# Replacements in a minibinder against an IS200-like transposase protein

The target is a transposase IS200-like domain-containing protein from Acaryochloris.

Target sequence: MAKSECPQSQAYFVTLCTHQRECLFGEIVEGQMQLNSLGALVAEEWQKSFETSADIDLHHWVIMPNHIHGIVTTVEEQDRVLPEPSEQDQTPLQSSRSDPKSSSHDLRDWINTFKKMATERINPLRALPQQPLWQREFDQHFIPHRFAFHTFHQYINTNPHAWDWDKLHPDSPACS

Starting binder: LERLIRRYRRTLKMGGFSEEQQEENIRYLVSDYREMVEERGISEEEAEEEMREFVDPLYKLFRDQYRYRFQ

In silico complex, binder last:
């Protein structure tokens, strides 16, 4: 298994979008995001989901009318768990190689938990409480360099100003 | 290096970055490049290729994000 000489954590740029790009969380007014009551709830839950984690840290983030962007870091596997031979008469977990992206898998689990908790708080307040709140998948982009981290940090800052041209805007063409 | 910087600057402009932000981001890119070449001994071509592997997808992301803005 290749071992990285990079920092002990890995950074990702993540994007979560509402089902059908529905603008549930508020609106942009003069280039600034104005959260409504559902937006305030989702922002609270977003921050809470990361505050209680030892494995994932939240850095810069933004709530847009129909999506969330965030920069998150995960703890590298070597800091969480040494490969301990708890059941040492086994070969080294041959099926564990089915998850070579355990840091990415941990992030996916945290995001799915957040989606579940946010849905439980928000959907009872919607007119159609059984409609999914979120798109099933989320986007993530690995951040491999310091300059890349800075790029995404500044990109998040531009998002509210650029909402009219955002590809996730409901009026944007669906094709890529 | 100059071609990588030129492409990165164009990418940052498409992302809505101010000129001050562009210069700041370019300083970070140059610093990372110098570390790869001068401290780790990576060839200039390999360092540029590794950095281009991030810059090219970012260019596409920003171009797609603001496509109709620049129509």
């Amino acid at each position: 298994m290749a071992k990285s000489e990079c920092p002990q954590s890995q950074a990702y740029f993540v994007t979560l979008c509402t089902h059908q790009r529905e603008c549930l969380f508020g609106e942009i007014v003069e280039g600034q995001m104005q959260l409504n009551s559902l937006g305030a709830l989702v922002a609270e839950e977003w921050q809470k989901s990361f505050e209680t984690s030892a494995d994932i840290d939240l850095h810069h983030w933004v709530i847009m009318p129909n999506h969330i962007h965030g920069i998150v870091t995960t703890v590298e596997e070597q800091d969480r768990v040494l490969p301990e031979p708890s059941e040492q008469d086994q070969t080294p977990l041959q099926s564990s190689r089915s998850d070579p992206k355990s840091s990415s898998h941990d992030l996916r689990d945290w995001i799915n938990t957040f989606k579940k908790m946010a849905t439980e708080r928000i959907n009872p307040l919607r007119a159609l409480p059984q409609q999914p709140l979120w798109q099933r998948e989320f986007d993530q982009h690995f951040i491999p360099h310091r300059f890349a981290f800075h790029t995404f940090h500044q990109y998040i800052n531009t998002n509210p100003h650029a909402w009219d041209w955002d590809k996730l805007h409901p009026d944007s063409p669906a094709c890529s | 290096l100059e071609r990588l910087i030129r492409r990165y600057r164009r990418t940052l402009k498409m992302g809505g970055f101010s000129e001050e932000q562009q210069e700041e981001n370019i300083r970070y890119l140059v610093s990372d490049y110098r570390e790869m070449v001068e401290e780790r001994g990576i060839s200039e071509e390999e360092a540029e290729e590794e950095m281009r592997e991030f810059v090219d997808p970012l260019y596409k992301l920003f171009r797609d994000q603001y496509r109709y803005r620049f129509q």

Nothing here has been assayed: all structures and effects on binding are a model's predictions.

## Step 1: serine in place of Pro57

Binding with serine in place of the binder's Pro57 is predicted to be stronger. The proline, in helix 3, has no steady target contact, whereas serine hydrogen-bonds to target His141. The binder resettles, bringing its Phe54 against that histidine and its Leu61 against target Phe13. Removing a proline may also steady the helix. This design becomes the baseline.

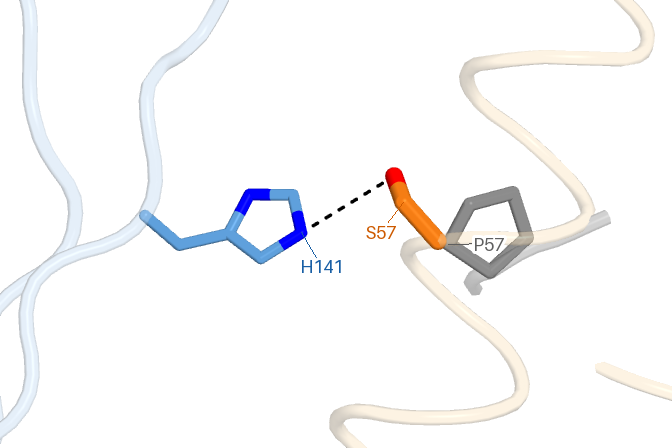
Serine (orange) in place of Pro57 (gray), with target His141 (blue). Throughout, dashed lines are the polar contacts of just the one model drawn; the text follows the consensus of the predictions, so the two can differ.

## Step 2: lysine in place of Tyr28, arginine in place of Gln65

Lys28 and Arg65 in the binder: likely a far poorer binder than the baseline, by prediction. Tyr28, in helix 2, lies against target Phe147 and His150; lysine keeps only His150. In helix 3, Arg65 rests on target Tyr155, which glutamine only grazes. The binder moves, and this pair alone cannot show which replacement is responsible. Neither is kept.

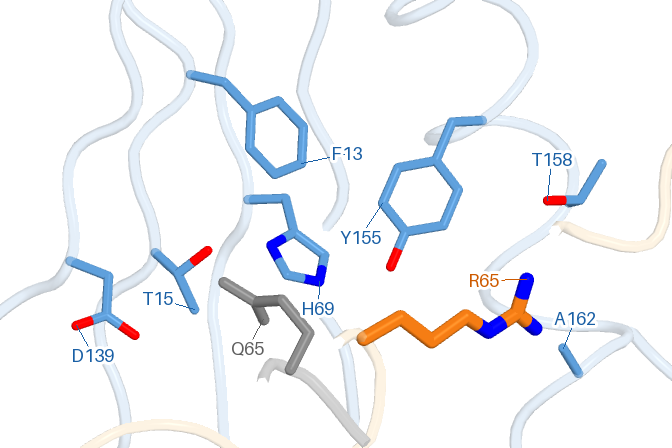
Arginine in place of Gln65, with target residues including Phe13, Thr15, His69 and Tyr155.

## Step 3: alanine in place of Glu45, glutamate in place of Tyr68

Per the model, Ala45 with Glu68 probably leaves recognition of the target intact. Both sit in binder helix 3. Position 45 has no steady target contact either way, while position 68 gives up target Thr15, a contact that seems dispensable here. The baseline stands.

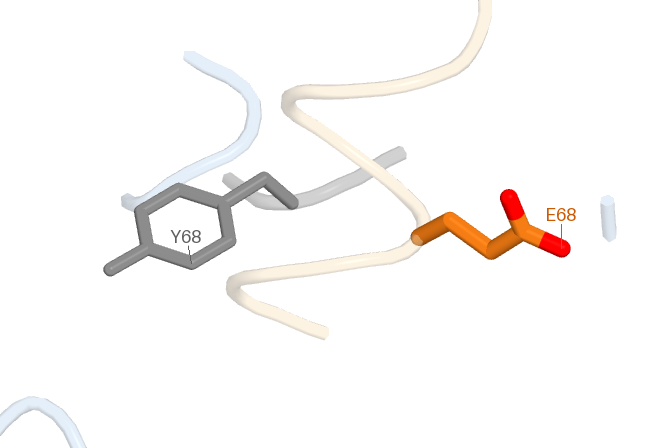
Glutamate in place of Tyr68, old binder overlaid on the new pose, with no target residue close enough to draw.

## Step 4: lysine in place of Tyr28, leucine in place of Met36

Binding after introducing Lys28 and Leu36 into helix 2 is predicted to be much weaker. Neither residue at 36 engages the target. Lys28 again loses target Phe147, as does binder Tyr8, and the salt bridge from binder Glu35 to target Arg146 breaks. Suspicion falls on the lysine, shared with step 2. Both replacements are dropped.

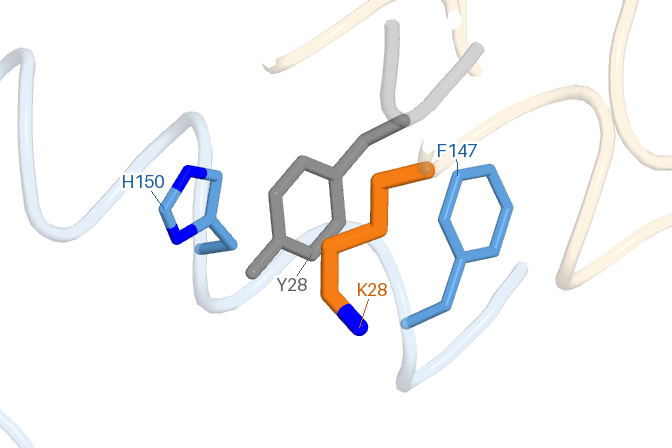
Lysine in place of Tyr28, with target Phe147 and His150.

## Step 5: arginine in place of Gln65

Arg65 alone in the binder: expected to be on par with the baseline. Glutamine brushes target Phe13, Thr15, His69 and Tyr155; arginine brushes the last two and Asp166 through Leu168. Trading one set of glancing contacts for another apparently gains nothing, and Gln65 stays.

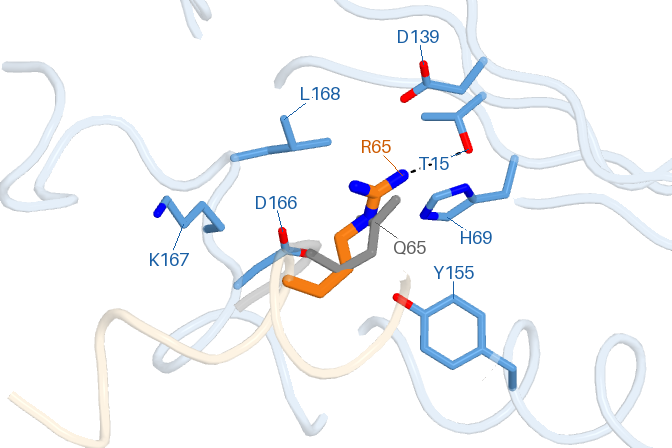
Arginine in place of Gln65, old binder overlaid on the new pose, with target residues including His69, Tyr155 and Asp166.

## Step 6: lysine in place of Tyr28

Per the model, Lys28 alone probably impairs recognition of the target severely. Target Phe147 loses its contacts with binder positions 28 and 8, along with its backbone hydrogen bond to binder Asp32. Binder Glu35 also parts from target Arg146. The tyrosine ring seems to help enclose Phe147 in a way that flexible, charged lysine cannot. This replacement suffices to account for steps 2 and 4, and it is discarded.

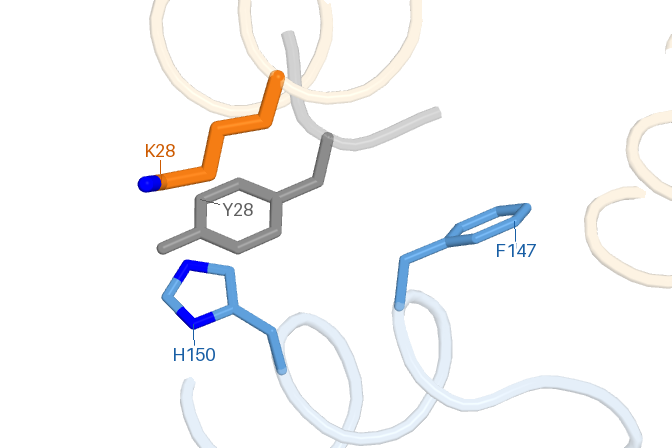
Lysine in place of Tyr28, beside target Phe147 and His150.

## Step 7: tyrosine in place of Asp32, valine in place of Arg40

Binding after introducing Tyr32 and Val40 into helix 2 is predicted to be stronger. Asp32 forms a salt bridge with target Arg146 and a hydrogen bond to the Phe147 backbone. Tyrosine instead lies across target His145, Arg146 and Phe147, and binder Gln21 gains a hydrogen bond to target Thr158. Broad ring contact may outweigh the lost polar bonds, although Val40, with no steady target contact, could contribute through the fold. Both join Ser57 in the baseline.

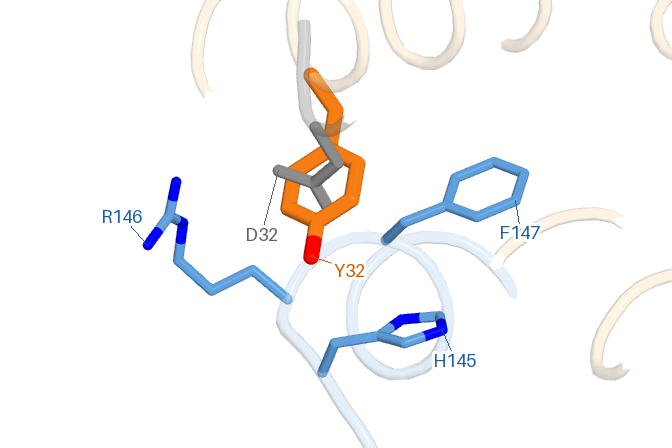
Tyrosine in place of Asp32, with target His145, Arg146 and Phe147.

## Step 8: arginine in place of Tyr28, valine in place of Leu61

Arg28 and Val61 in the binder: predicted to bind far more poorly than the baseline. Arginine still meets target Phe147 and His150, and valine, in helix 3, retains target Phe13, His141 and Phe152, so their contacts do not explain the drop. Elsewhere, binder Tyr32 loses target Arg146, and binder Asp64 approaches target Asp139, a possible repulsion. Neither replacement is kept.

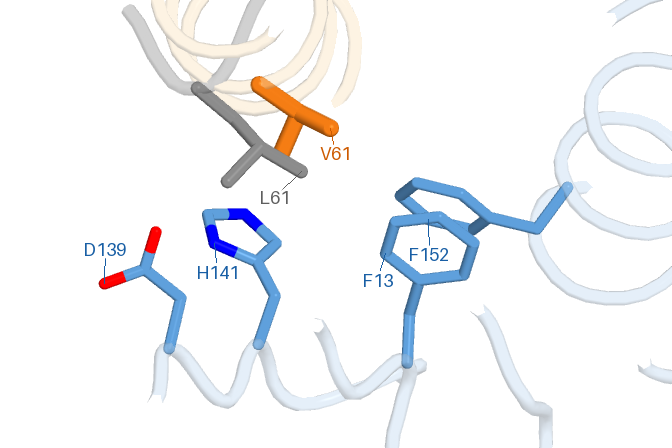
Valine in place of Leu61, with target Phe13, Asp139, His141 and Phe152.

## Step 9: phenylalanine in place of Leu61, glutamine in place of Arg69

Per the model, Phe61 with Gln69 probably impairs recognition of the target. Phenylalanine keeps leucine's partners and adds target Tyr155. Arg69, near the end of binder helix 3, hydrogen-bonds to target His67, His69 and Tyr155 and forms a salt bridge with Asp166; glutamine holds none of these. That loss is a plausible cause, though the bulkier Phe61 may also displace the binder. The baseline is unchanged.

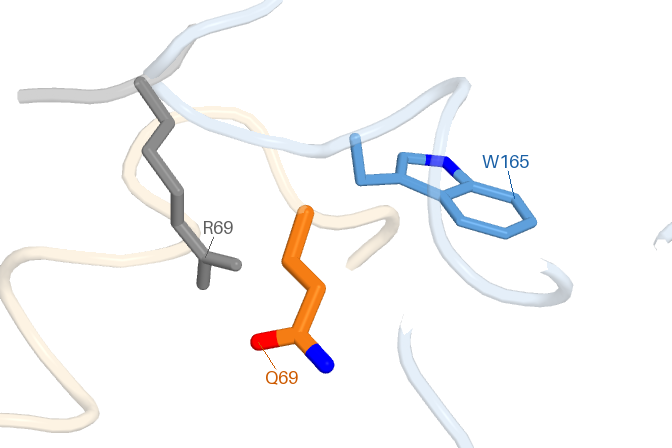
Glutamine in place of Arg69, old binder overlaid on the new pose, with target Trp165.

## Step 10: leucine in place of Tyr28, arginine in place of Gln65

Binding after introducing Leu28 and Arg65 is computed to be much weaker. Position 65 moves its hydrogen bond from target Thr15 to Tyr155. Leu28 and binder Tyr8 both lose target Phe147. Since Arg65 is neutral on the earlier baseline, leucine is the likelier cause, suggesting that hydrophobicity alone is insufficient at 28. Neither is carried forward.

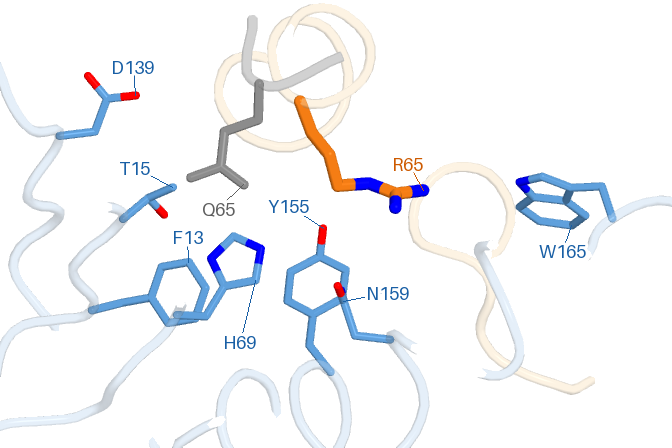
Arginine in place of Gln65, with target residues including Thr15, His69 and Tyr155.

## Step 11: histidine in place of both Tyr28 and Leu61

His28 and His61 in the binder: expected to be a far poorer binder than the baseline. His28 retains target Phe147 and His150. His61 loses target His141 and Phe152 and only skims Phe13 and Asp139. A polar ring may suit this largely aromatic patch less well than leucine, but the two effects cannot be separated. The baseline stands.

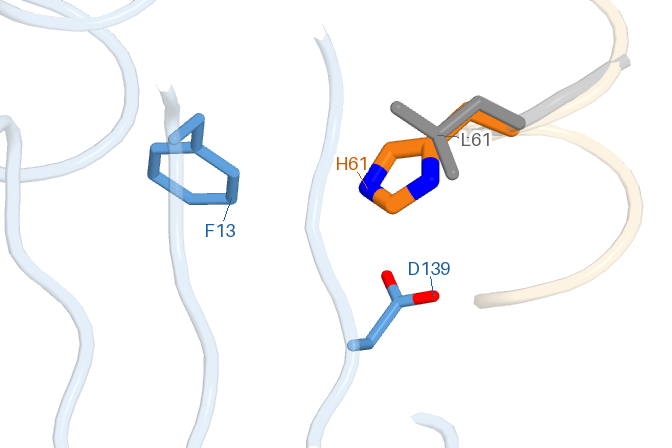
Histidine in place of Leu61, old binder overlaid on the new pose, with target Phe13 and Asp139.

## Step 12: threonine in place of Tyr32

Per the model, Thr32 in the binder probably impairs recognition of the target severely. It still meets target His145 and Phe147 but loses Arg146, which both aspartate and tyrosine engage. Threonine has neither the charge of one nor the reach of the other, and its branched side chain is less suited to a helix; either shortcoming could matter. Tyr32 stays.

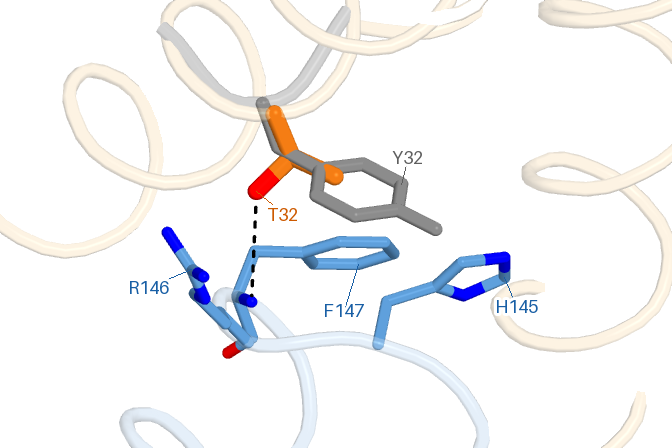
Threonine in place of Tyr32, old binder overlaid on the new pose, with target His145, Arg146 and Phe147.

## Step 13: tryptophan in place of Glu50, histidine in place of Phe54

Binding after introducing Trp50 and His54 into helix 3 is predicted to be weaker. Glu50 rests against target His145, whereas Trp50 hydrogen-bonds to it through the backbone. His54 keeps most of phenylalanine's partners and adds a hydrogen bond to target Thr151, but loses His141. Burying a polar ring beside target Phe147 and Phe152 may cost more than the bond returns, though tryptophan could share the blame. Both are dropped.

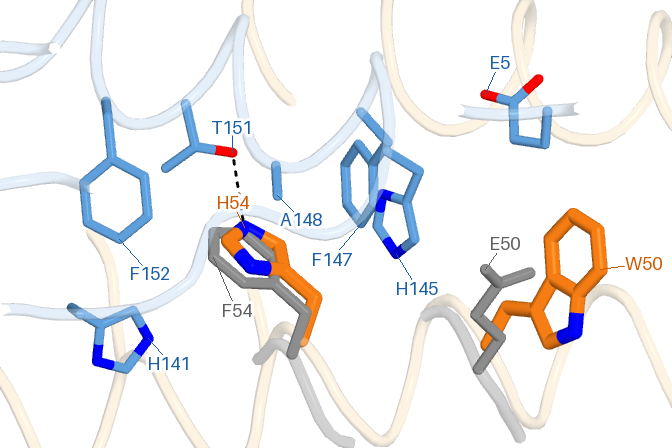
Histidine in place of Phe54 and tryptophan in place of Glu50, with target residues including His141, His145, Phe147, Thr151 and Phe152.

## Step 14: alanine in place of Met36, glutamate in place of Ser57

Ala36 and Glu57 in the binder: modelled as a far poorer binder than the baseline. Glutamate loses serine's hydrogen bond to target His141, and binder Phe54 leaves that histidine too, undoing gains from step 1. Position 36 has no steady target contact either way, but shrinking it could loosen the fold. Neither is kept.

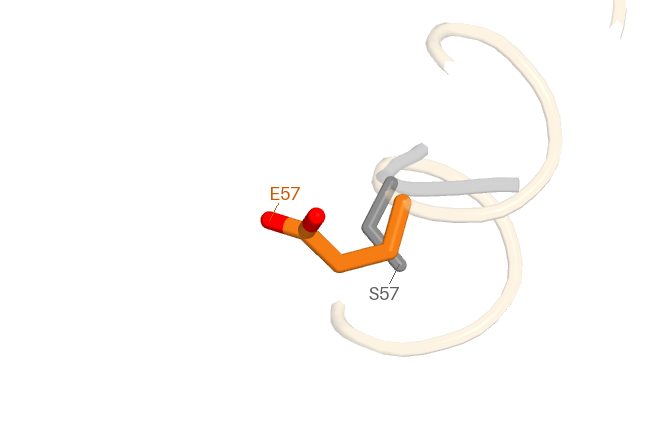
Glutamate in place of Ser57, old binder overlaid on the new pose, with no target residue close enough to draw.

## Step 15: serine in place of Phe17

Per the model, Ser17 probably impairs recognition of the target. From a binder loop, Phe17 lies against target Gln154, Tyr155 and Thr158. Serine, presumably too short to span the gap, makes no steady contact, and binder Gln21 loses its hydrogen bond to target Thr158. Phe17 stays.

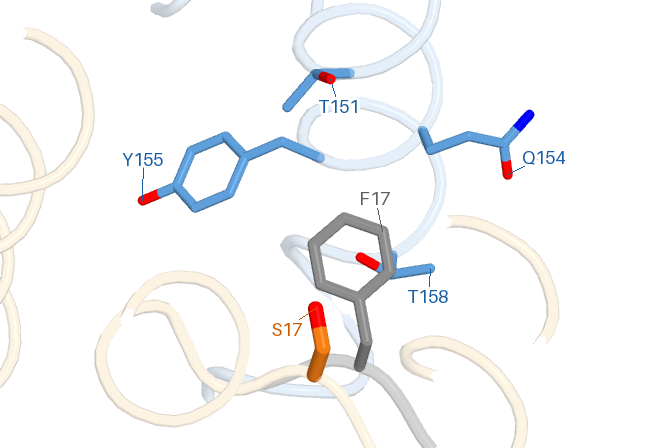
Serine in place of Phe17, with target Thr151, Gln154, Tyr155 and Thr158.

## The final design and what the target favors

The best design comes from step 7 and carries Ser57, Tyr32 and Val40. It is predicted to bind far better than the starting binder, with a confidently modelled interface.

Final binder: LERLIRRYRRTLKMGGFSEEQQEENIRYLVSYYREMVEEVGISEEEAEEEMREFVDSLYKLFRDQYRYRFQ

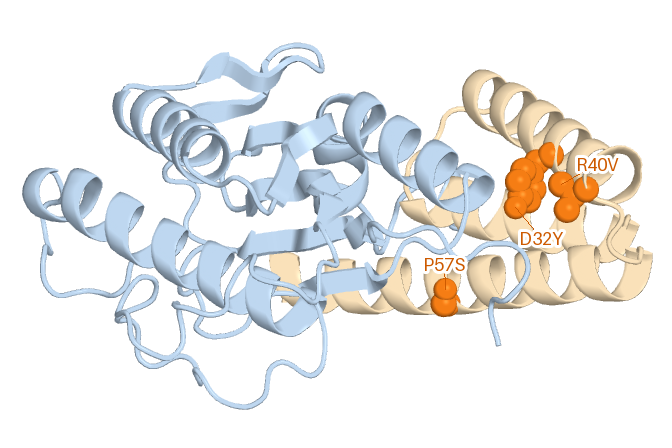
The final complex, with the target pale blue, the binder pale orange and the side chains that differ from the start as orange spheres.

The predictions favor enclosing target Phe147 with the binder's aromatic Tyr8, Tyr28, Tyr32 and Phe54, supported by Leu29, Met51 and Val55. Single replacements give the clearest support for tyrosine at 28 and 32, a large ring at 17, and a small hydrogen-bonding serine at 57, facing target His141. Paired replacements suggest, less firmly, keeping nonpolar Phe54 and Leu61 against target Phe152, and positively charged Arg69 beside target Asp166.

Binder positions 45, 65 and 68 appear tolerant of the replacements tried, at least on the earlier baseline. The predictions disfavor lysine at 28, threonine at 32 and serine at 17, and every design lacking Tyr28 fares far worse than its baseline. They also caution against proline or glutamate at 57 and polar rings at 54 or 61.